Client: The target is a predicted transcriptional regulator from Eubacteriales.

Target sequence: MIKYDRFWETLKKRHISQYYLINECGIEKRLLRRLRDNENVEIFSLDRICTVLNCDLDDIVEYVPNNPDITEDAKTAQKEAAASHPAHTPSK

Starting minibinder: GLNDRDVARIIQLIAYWAEEGDFPAAKRLMKYLKEHASSNLSSRSKERIRVGEAYVRRLEAEAEAEELAANN

The predicted pose of the binder on its target:
């Protein structure tokens, strides 16, 4: 999953308004909406943001693996196999 | 007095605080800007002030409407 939380944190840290990005830097409102919703954006749009903010790409985006640790998945599968049939009532 | 570069920077900060929901801070900065602005500001700077003030009023009205809806 690609997240843009770092972009909004960078704006807040530098006290940069969305107003400024739209009206003074030529950033589209649609692009800001997509960044807020963690939607698909063109890499060219990220290049523009880095240029406008004079920052690096890792100040804007974060990759969060959907499956962050295969070891955790393997542990989960082994636990379910050992249990053979999970109880219907919540465990504690 | 505050020149065209000062106006551009102060309006951007006013907009920032309004977007954060700190309308008292945005209004204090707007008052400061109007009180200290040079009489020789460009027409673009005068437009920034006019549009910036309208932006703050719109965001404050939106925040008030959301608060009323949340209370119902």
């Amino acid at each position: 999953m690609i997240k843009y939380d770092r972009f909004w944190e960078t704006l807040k840290k530098r006290h940069i308004s969305q107003y400024y990005l739209i009206n003074e830097c030529g950033i589209e409102k649609r692009l800001l909406r997509r960044l807020r919703d963690n939607e698909n954006v063109e890499i060219f749009s990220l290049d523009r943001i880095c240029t406008v903010l004079n920052c690096d790409l890792d100040d804007i985006v974060e990759y969060v693996p959907n499956n962050p640790d295969i070891t955790e998945d393997a542990k989960t599968a082994q636990k379910e196999a050992a249990a053979s049939h999970p109880a219907h009532t919540p465990s504690k | 007095g505050l020149n065209d570069r000062d106006v551009a920077r102060i309006i951007q900060l006013i907009a920032y605080w309004a977007e954060e929901g700190d309308f008292p801070a945005a209004k204090r900065l707007m008052k400061y800007l109007k009180e200290h602005a040079s009489s020789n500001l460009s027409s673009r700077s005068k437009e920034r002030i006019r549009v910036g003030e309208a932006y703050v009023r719109r965001l404050e009205a939106e925040a008030e409407a959301e608060e009323l809806a949340a209370n119902n």

Consultant: All structures and binding effects here come from computer modelling, not measurement.

Client: What's the verdict on mutating the binder's Tyr16 to Val and Glu19 to Arg?

Consultant: Unfavorable: much weaker predicted binding. In the binder's first helix, Tyr16 lies against target Lys12, His15, Ile16 and Ser17, while Glu19 hydrogen-bonds to the backbone of target Gln18 and Tyr19. The mutant has no reliable docking, and either the lost ring or the reversed charge could be responsible. The starting design remains the baseline.

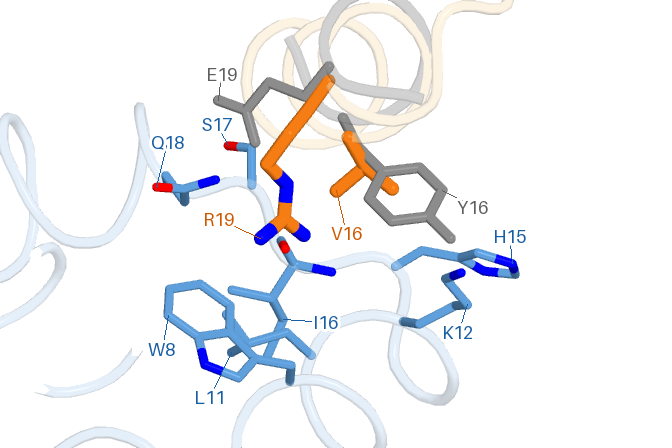
Tyr16 to Val and Glu19 to Arg near target Lys12, His15, Ser17 and Gln18, with old side chains gray, new ones orange and target residues blue. Only one of the repeated predictions is pictured each time, with dashes for its possible hydrogen bonds; the text counts only contacts that most of the models share.

Client: Do Gln12 to Ile and Arg48 to Glu make a better or a worse binder?

Consultant: A far worse one, as modelled. Binder Gln12, in the first helix, hydrogen-bonds to target His15 and Ser17, which isoleucine's side chain cannot do. Binder Arg48, in the third helix, forms a salt bridge with target Glu24, which glutamate would probably repel.

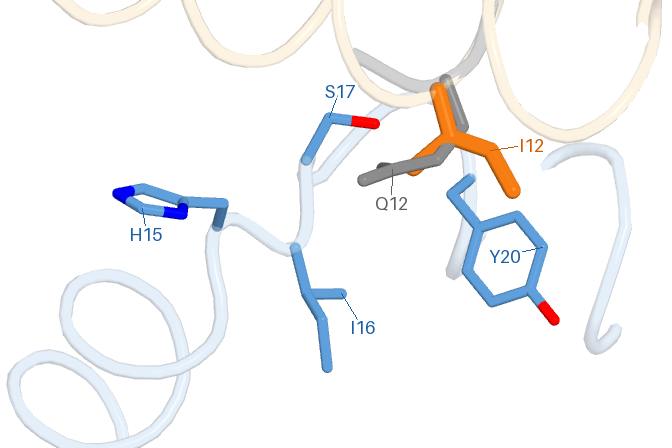
Gln12 to Ile beside target His15, Ile16, Ser17 and Tyr20.

Client: What consequence do Ala15 to Val and Glu20 to Gln have?

Consultant: Predicted binding becomes much weaker. Binder Ala15 rests against target Tyr19, and binder Glu20 pairs with target Lys12. Valine may crowd a snug spot, while glutamine removes the pairing charge, but their effects cannot be separated.

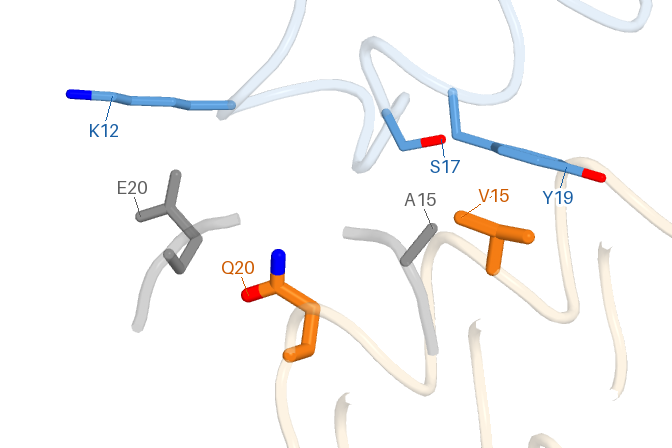
Ala15 to Val and Glu20 to Gln with target Lys12, Ser17 and Tyr19.

Client: What's the verdict on Tyr16 to Ser with Glu20 to Gly?

Consultant: Unfavorable: far weaker computed binding. Both original side chains hold target Lys12, one through its ring and a hydrogen bond, the other by charge. The small replacements probably cannot reach it, and glycine may also loosen the helix.

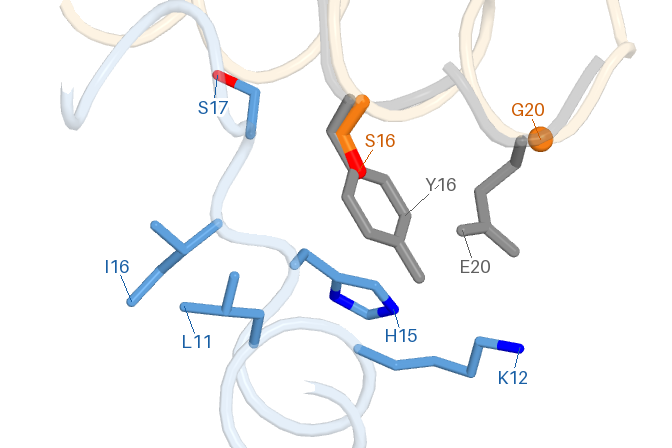
Tyr16 to Ser and Glu20 to Gly near target Lys12, His15, Ile16 and Ser17.

Client: Is the binder better or worse with Glu19 to Lys alone?

Consultant: Much worse in the prediction, with no dependable bound arrangement. Binder Glu19 meets the backbone of target Gln18 and Tyr19 at the start of a helix, where exposed amide groups typically welcome a negative charge. Lysine cannot accept their hydrogen bonds, which likely explains the loss.

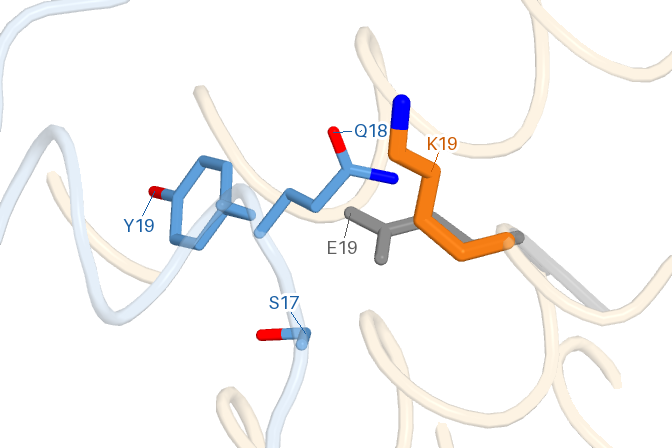
Glu19 to Lys beside target Ser17, Gln18 and Tyr19.

Client: What do Asp6 to Glu and Ala15 to Gly do to binding?

Consultant: It is expected to become much weaker. Binder Asp6, early in the first helix, has no lasting target contact. That casts suspicion on the glycine, which removes the methyl touching target Tyr19 and favors helices less, though neither mutation is tested alone.

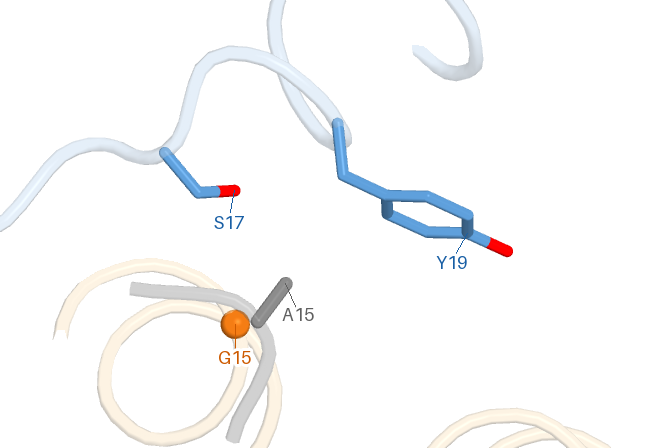
Ala15 to Gly near target Ser17 and Tyr19.

Client: What's the verdict on Tyr16 to Phe and Glu20 to Tyr?

Consultant: Favorable: stronger predicted binding, so this becomes the baseline. Binder Phe16 gives up the hydrogen bond to the backbone of target Lys12 but keeps the same packing partners. Binder Tyr20 lies against that lysine, replacing the salt bridge. Rings may suit the lysine's hydrocarbon stem, although the gain belongs to the pair.

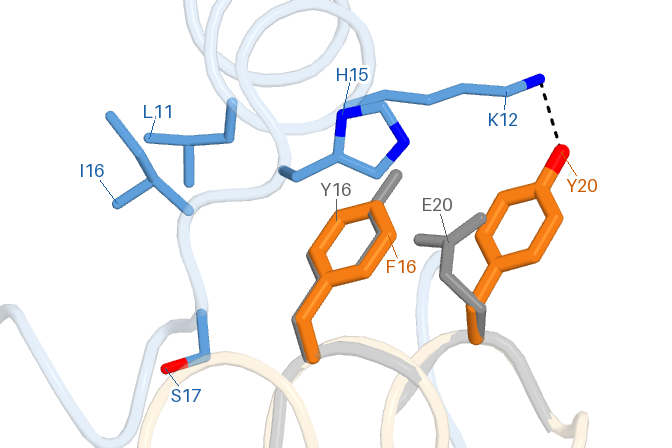
Tyr16 to Phe and Glu20 to Tyr with target Lys12, His15, Ile16 and Ser17.

Client: Does Gln12 to Asn make that binder better or worse?

Consultant: Better, according to the model, and it is carried forward. Binder Asn12 keeps the side-chain hydrogen bonds to target His15 and Ser17 and still touches target Tyr20, though its own backbone no longer bonds to Ser17. With no new contact to explain the gain, the shorter amide may simply fit with less strain.

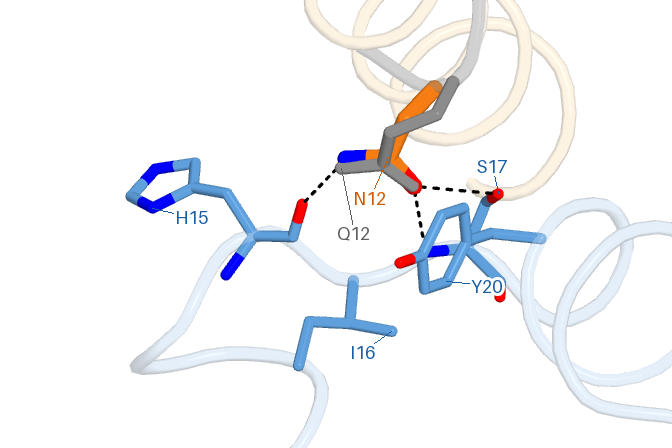
Gln12 to Asn beside target His15, Ile16, Ser17 and Tyr20.

Client: What follows from Asn12 to Asp together with Tyr55 to His?

Consultant: Modelled binding becomes far weaker. Aspartate has asparagine's shape but cannot donate a hydrogen bond to the target's backbone. In the binder's third helix, histidine offers target Tyr19 a smaller, more polar ring than Tyr55 does. Either could matter.

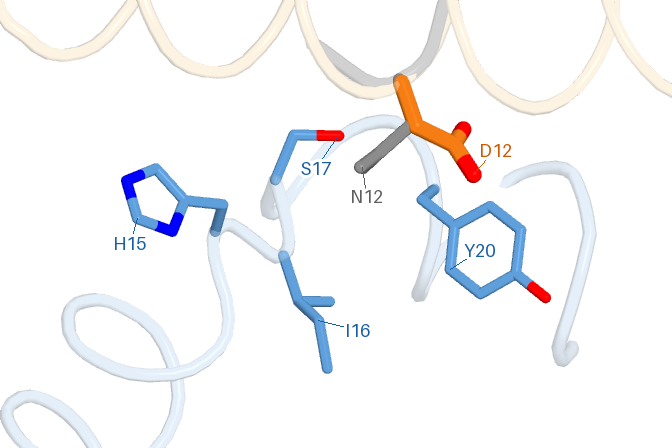
Asn12 to Asp near target His15, Ile16, Ser17 and Tyr20.

Client: What's the verdict on Ala25 to Met and Val51 to Met?

Consultant: Favorable: stronger computed binding, and both join the baseline. Binder position 25, in the second helix, has no consistent target contact before or after. In the third helix, Val51 sits against target Tyr19, whereas Met51 only grazes it and target Asn23. These contacts do not explain the improvement.

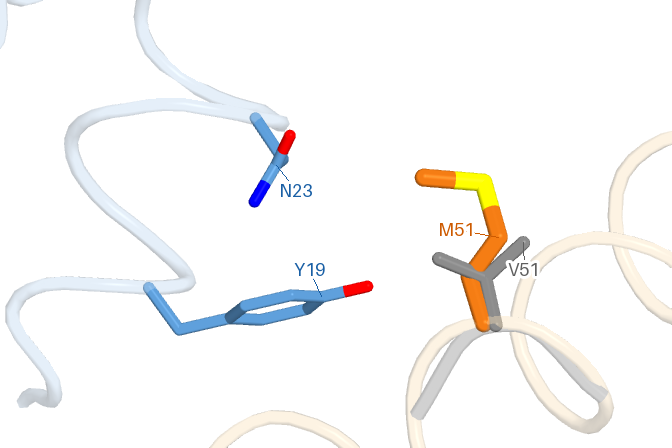
Val51 to Met with target Tyr19 and Asn23.

Client: Would Asn12 to Ser with Tyr20 to Gln give a better or a worse binder?

Consultant: A much worse one is predicted, sitting differently on the target. Binder Ser12 still hydrogen-bonds to target Ser17 but loses the bonds to the backbone of His15 and Ser17, perhaps because it is too short. Binder Gln20 only brushes target Lys12, where the ring lies against it in the baseline.

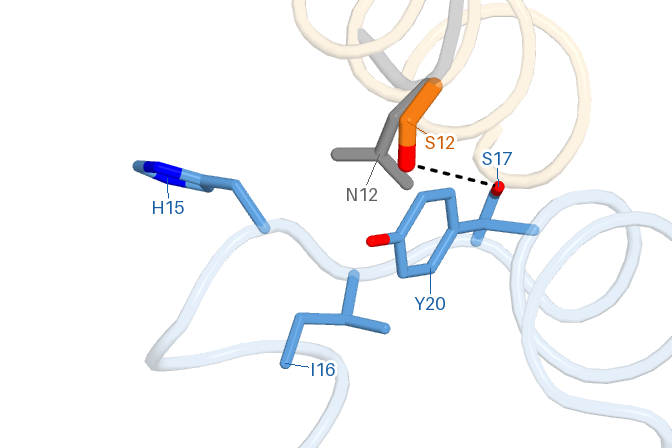
Asn12 to Ser beside target His15, Ile16, Ser17 and Tyr20.

Client: How do Tyr20 to Val and Arg48 to Tyr affect binding?

Consultant: It becomes much weaker in the model. Binder Tyr48 touches target Tyr19, Asn23 and Glu24, and the backbone of binder Gly52 gains a hydrogen bond to that Tyr19. However, Arg48's salt bridge disappears, binder Val20 loses hold of target Lys12, and binder Phe16 leaves target Ile16. The new contacts apparently cannot offset these losses.

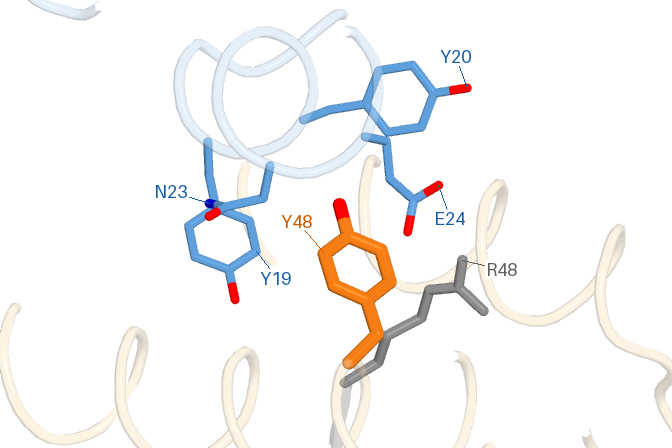
Arg48 to Tyr with target Tyr19, Tyr20, Asn23 and Glu24.

Client: What's the verdict on Arg44 to Ser?

Consultant: Indifferent: no real change in predicted binding, so the baseline keeps Arg44. This third-helix arginine forms a salt bridge with target Glu24, while serine makes no stable contact. The bridge seems dispensable, perhaps because binder Arg48 pairs with the same glutamate.

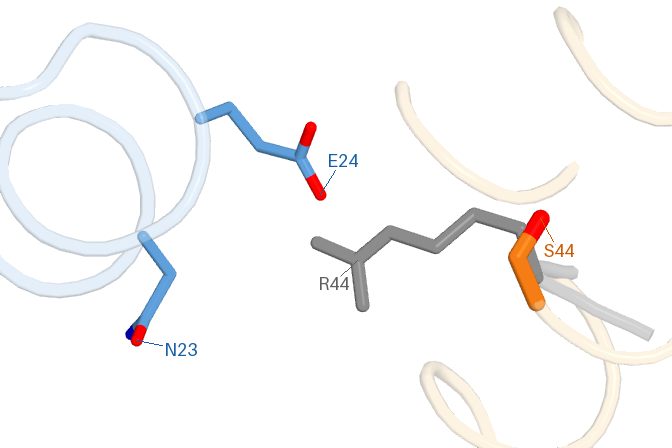
Arg44 to Ser near target Asn23 and Glu24.

Client: Is the binder better or worse with Ile11 to Met and Asn12 to Tyr?

Consultant: Far worse, as computed, with no convincing placement on the target. Binder Ile11 leans on target Tyr19, a fit methionine could disturb. Tyrosine is probably too bulky to reproduce Asn12's hydrogen bonds to the target loop carrying His15 and Ser17.

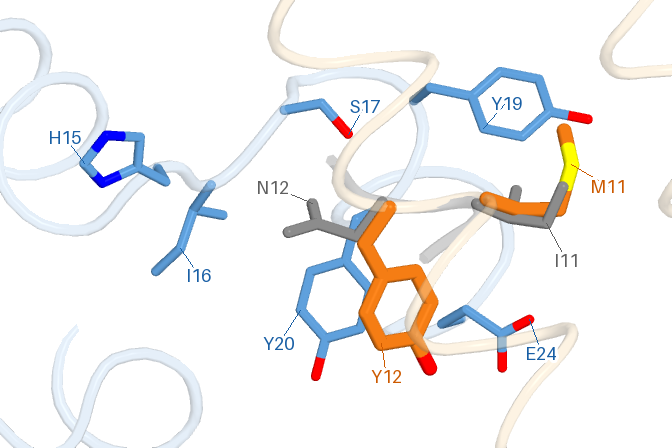
Ile11 to Met and Asn12 to Tyr with target His15, Ser17, Tyr19 and Tyr20.

Client: What consequence do Tyr20 to Trp and Tyr55 to Val have?

Consultant: Essentially none; predicted binding is comparable and the baseline stays. Binder Trp20 still lies against target Lys12, and binder Val55 still meets target Tyr19. Both positions seem to allow substitutes that preserve packing, though opposing effects could be cancelling.

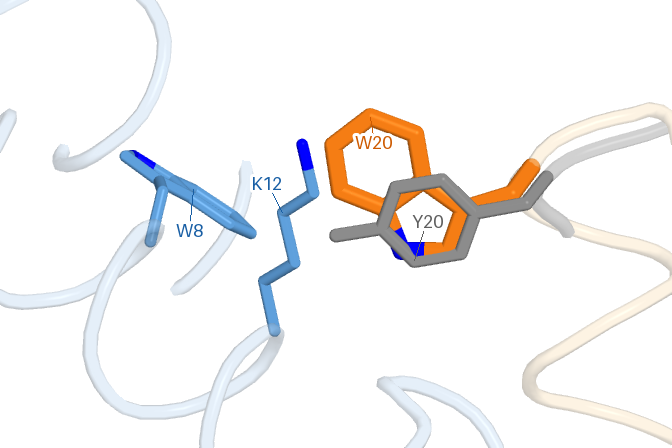
Tyr20 to Trp beside target Trp8 and Lys12.

Client: What's the verdict on Trp17 to Leu and Glu19 to Ser?

Consultant: Unfavorable: much weaker binding is expected. Binder Trp17 only skims target His15, whereas Glu19 bonds to the backbone of target Gln18 and Tyr19. Short, uncharged serine probably cannot replace it, consistent with the lysine mutant, but losing the tryptophan may contribute.

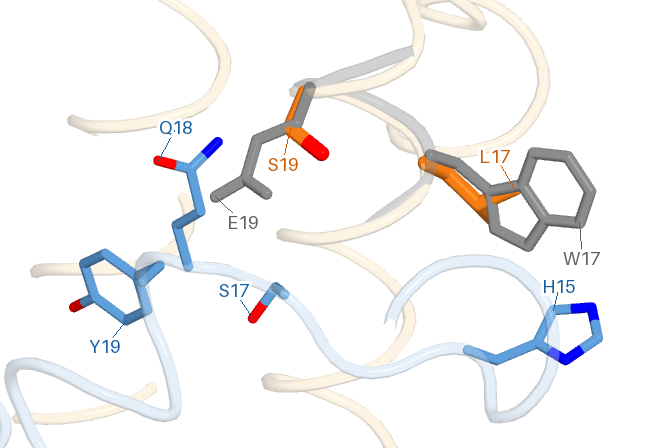
Trp17 to Leu and Glu19 to Ser near target His15, Ser17, Gln18 and Tyr19.

Client: Do Arg44 to Asn and Tyr55 to Thr make it better or worse?

Consultant: Much worse, by prediction, with no trustworthy docking. Losing Arg44's bridge to target Glu24 is tolerated with serine, so threonine may be the trouble: it is valine's size but more polar, perhaps a poorer partner for target Tyr19. An effect of asparagine, or of the combination, remains possible.

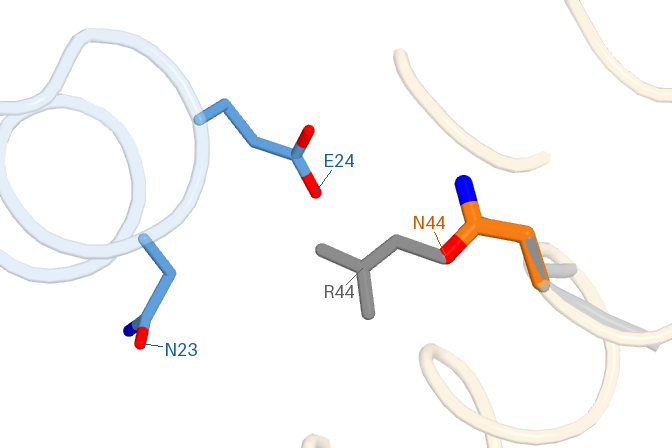
Arg44 to Asn with target Asn23 and Glu24.

Client: What does Ala8 to Val do to binding?

Consultant: Modelled binding is about unchanged, so the mutation is not kept. Binder Ala8, in the first helix, has no persistent target contact, while valine reaches target Tyr20 and Glu24. Binder Arg44 meanwhile loses its bridge to that glutamate, so small gains and losses may balance.

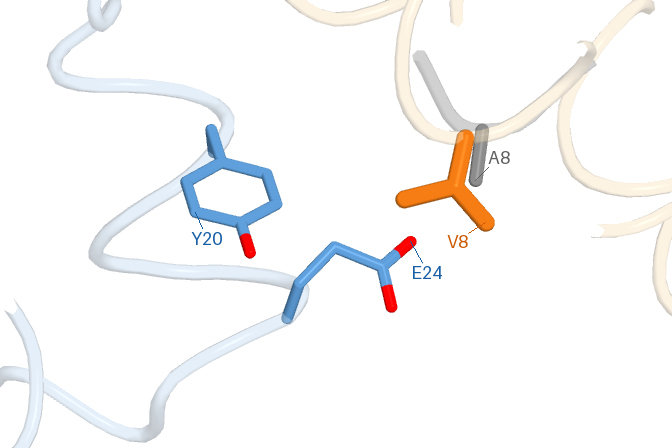
Ala8 to Val beside target Tyr20 and Glu24.

Client: What's the verdict on Asn12 to Leu and Leu13 to Gln?

Consultant: Unfavorable: far weaker predicted binding. Leucine is close to asparagine in size, but its side chain cannot hydrogen-bond to target His15 or Ser17. Binder Leu13 has only slight contact with that histidine, so position 12 is the likelier cause.

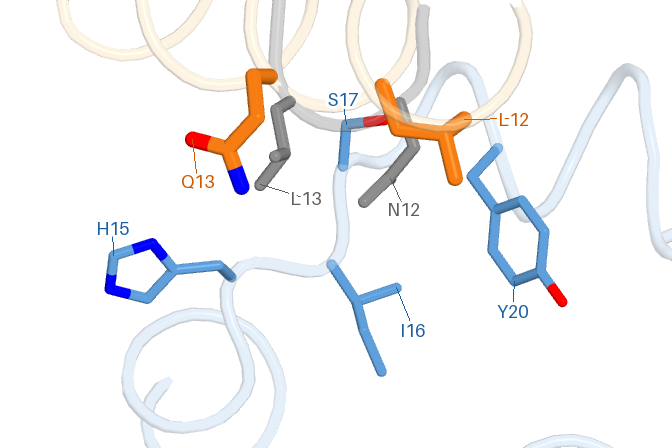
Asn12 to Leu and Leu13 to Gln near target His15, Ile16, Ser17 and Tyr20.

Client: Which design is best overall?

Consultant: The one carrying Gln12 to Asn, Tyr16 to Phe, Glu20 to Tyr, Ala25 to Met and Val51 to Met. It is predicted to bind far better than the start, with a confidently modelled interface.

Its sequence is: GLNDRDVARIINLIAFWAEYGDFPMAKRLMKYLKEHASSNLSSRSKERIRMGEAYVRRLEAEAEAEELAANN

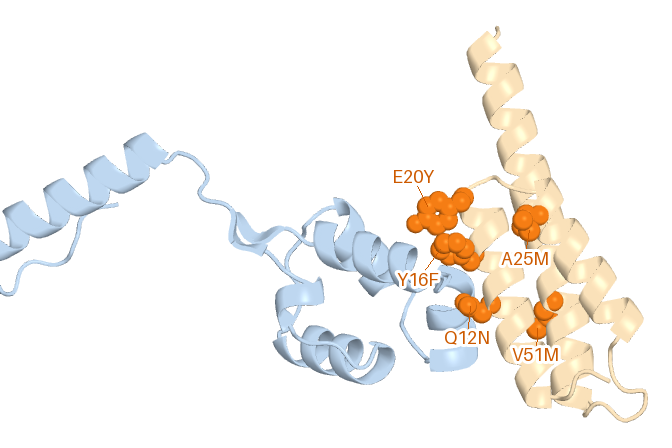
The whole complex, with the target pale blue, the binder pale orange and side chains that differ from the start as orange spheres.

Client: What does this target want from a binder?

Consultant: The predictions favor a first helix that hydrogen-bonds to the target's backbone: an amide at binder position 12, preferably asparagine, for target His15 and Ser17, and glutamate at 19 for target Gln18 and Tyr19. They also favor aromatic rings at binder positions 16 and 20 around target Lys12. Binder Ile11, a small Ala15 and a tyrosine or possibly valine at 55 give target Tyr19 nonpolar company. Binder Arg48 supplies a positive partner for target Glu24, while Arg44 appears optional.

They argue against lysine at binder position 19. With less certainty, since these mutations come in pairs, they also disfavor arginine or serine there, anything tried at 12 other than an amide, glycine or valine at 15, giving up the rings at 16 and 20, replacing Arg48, and histidine or threonine at 55.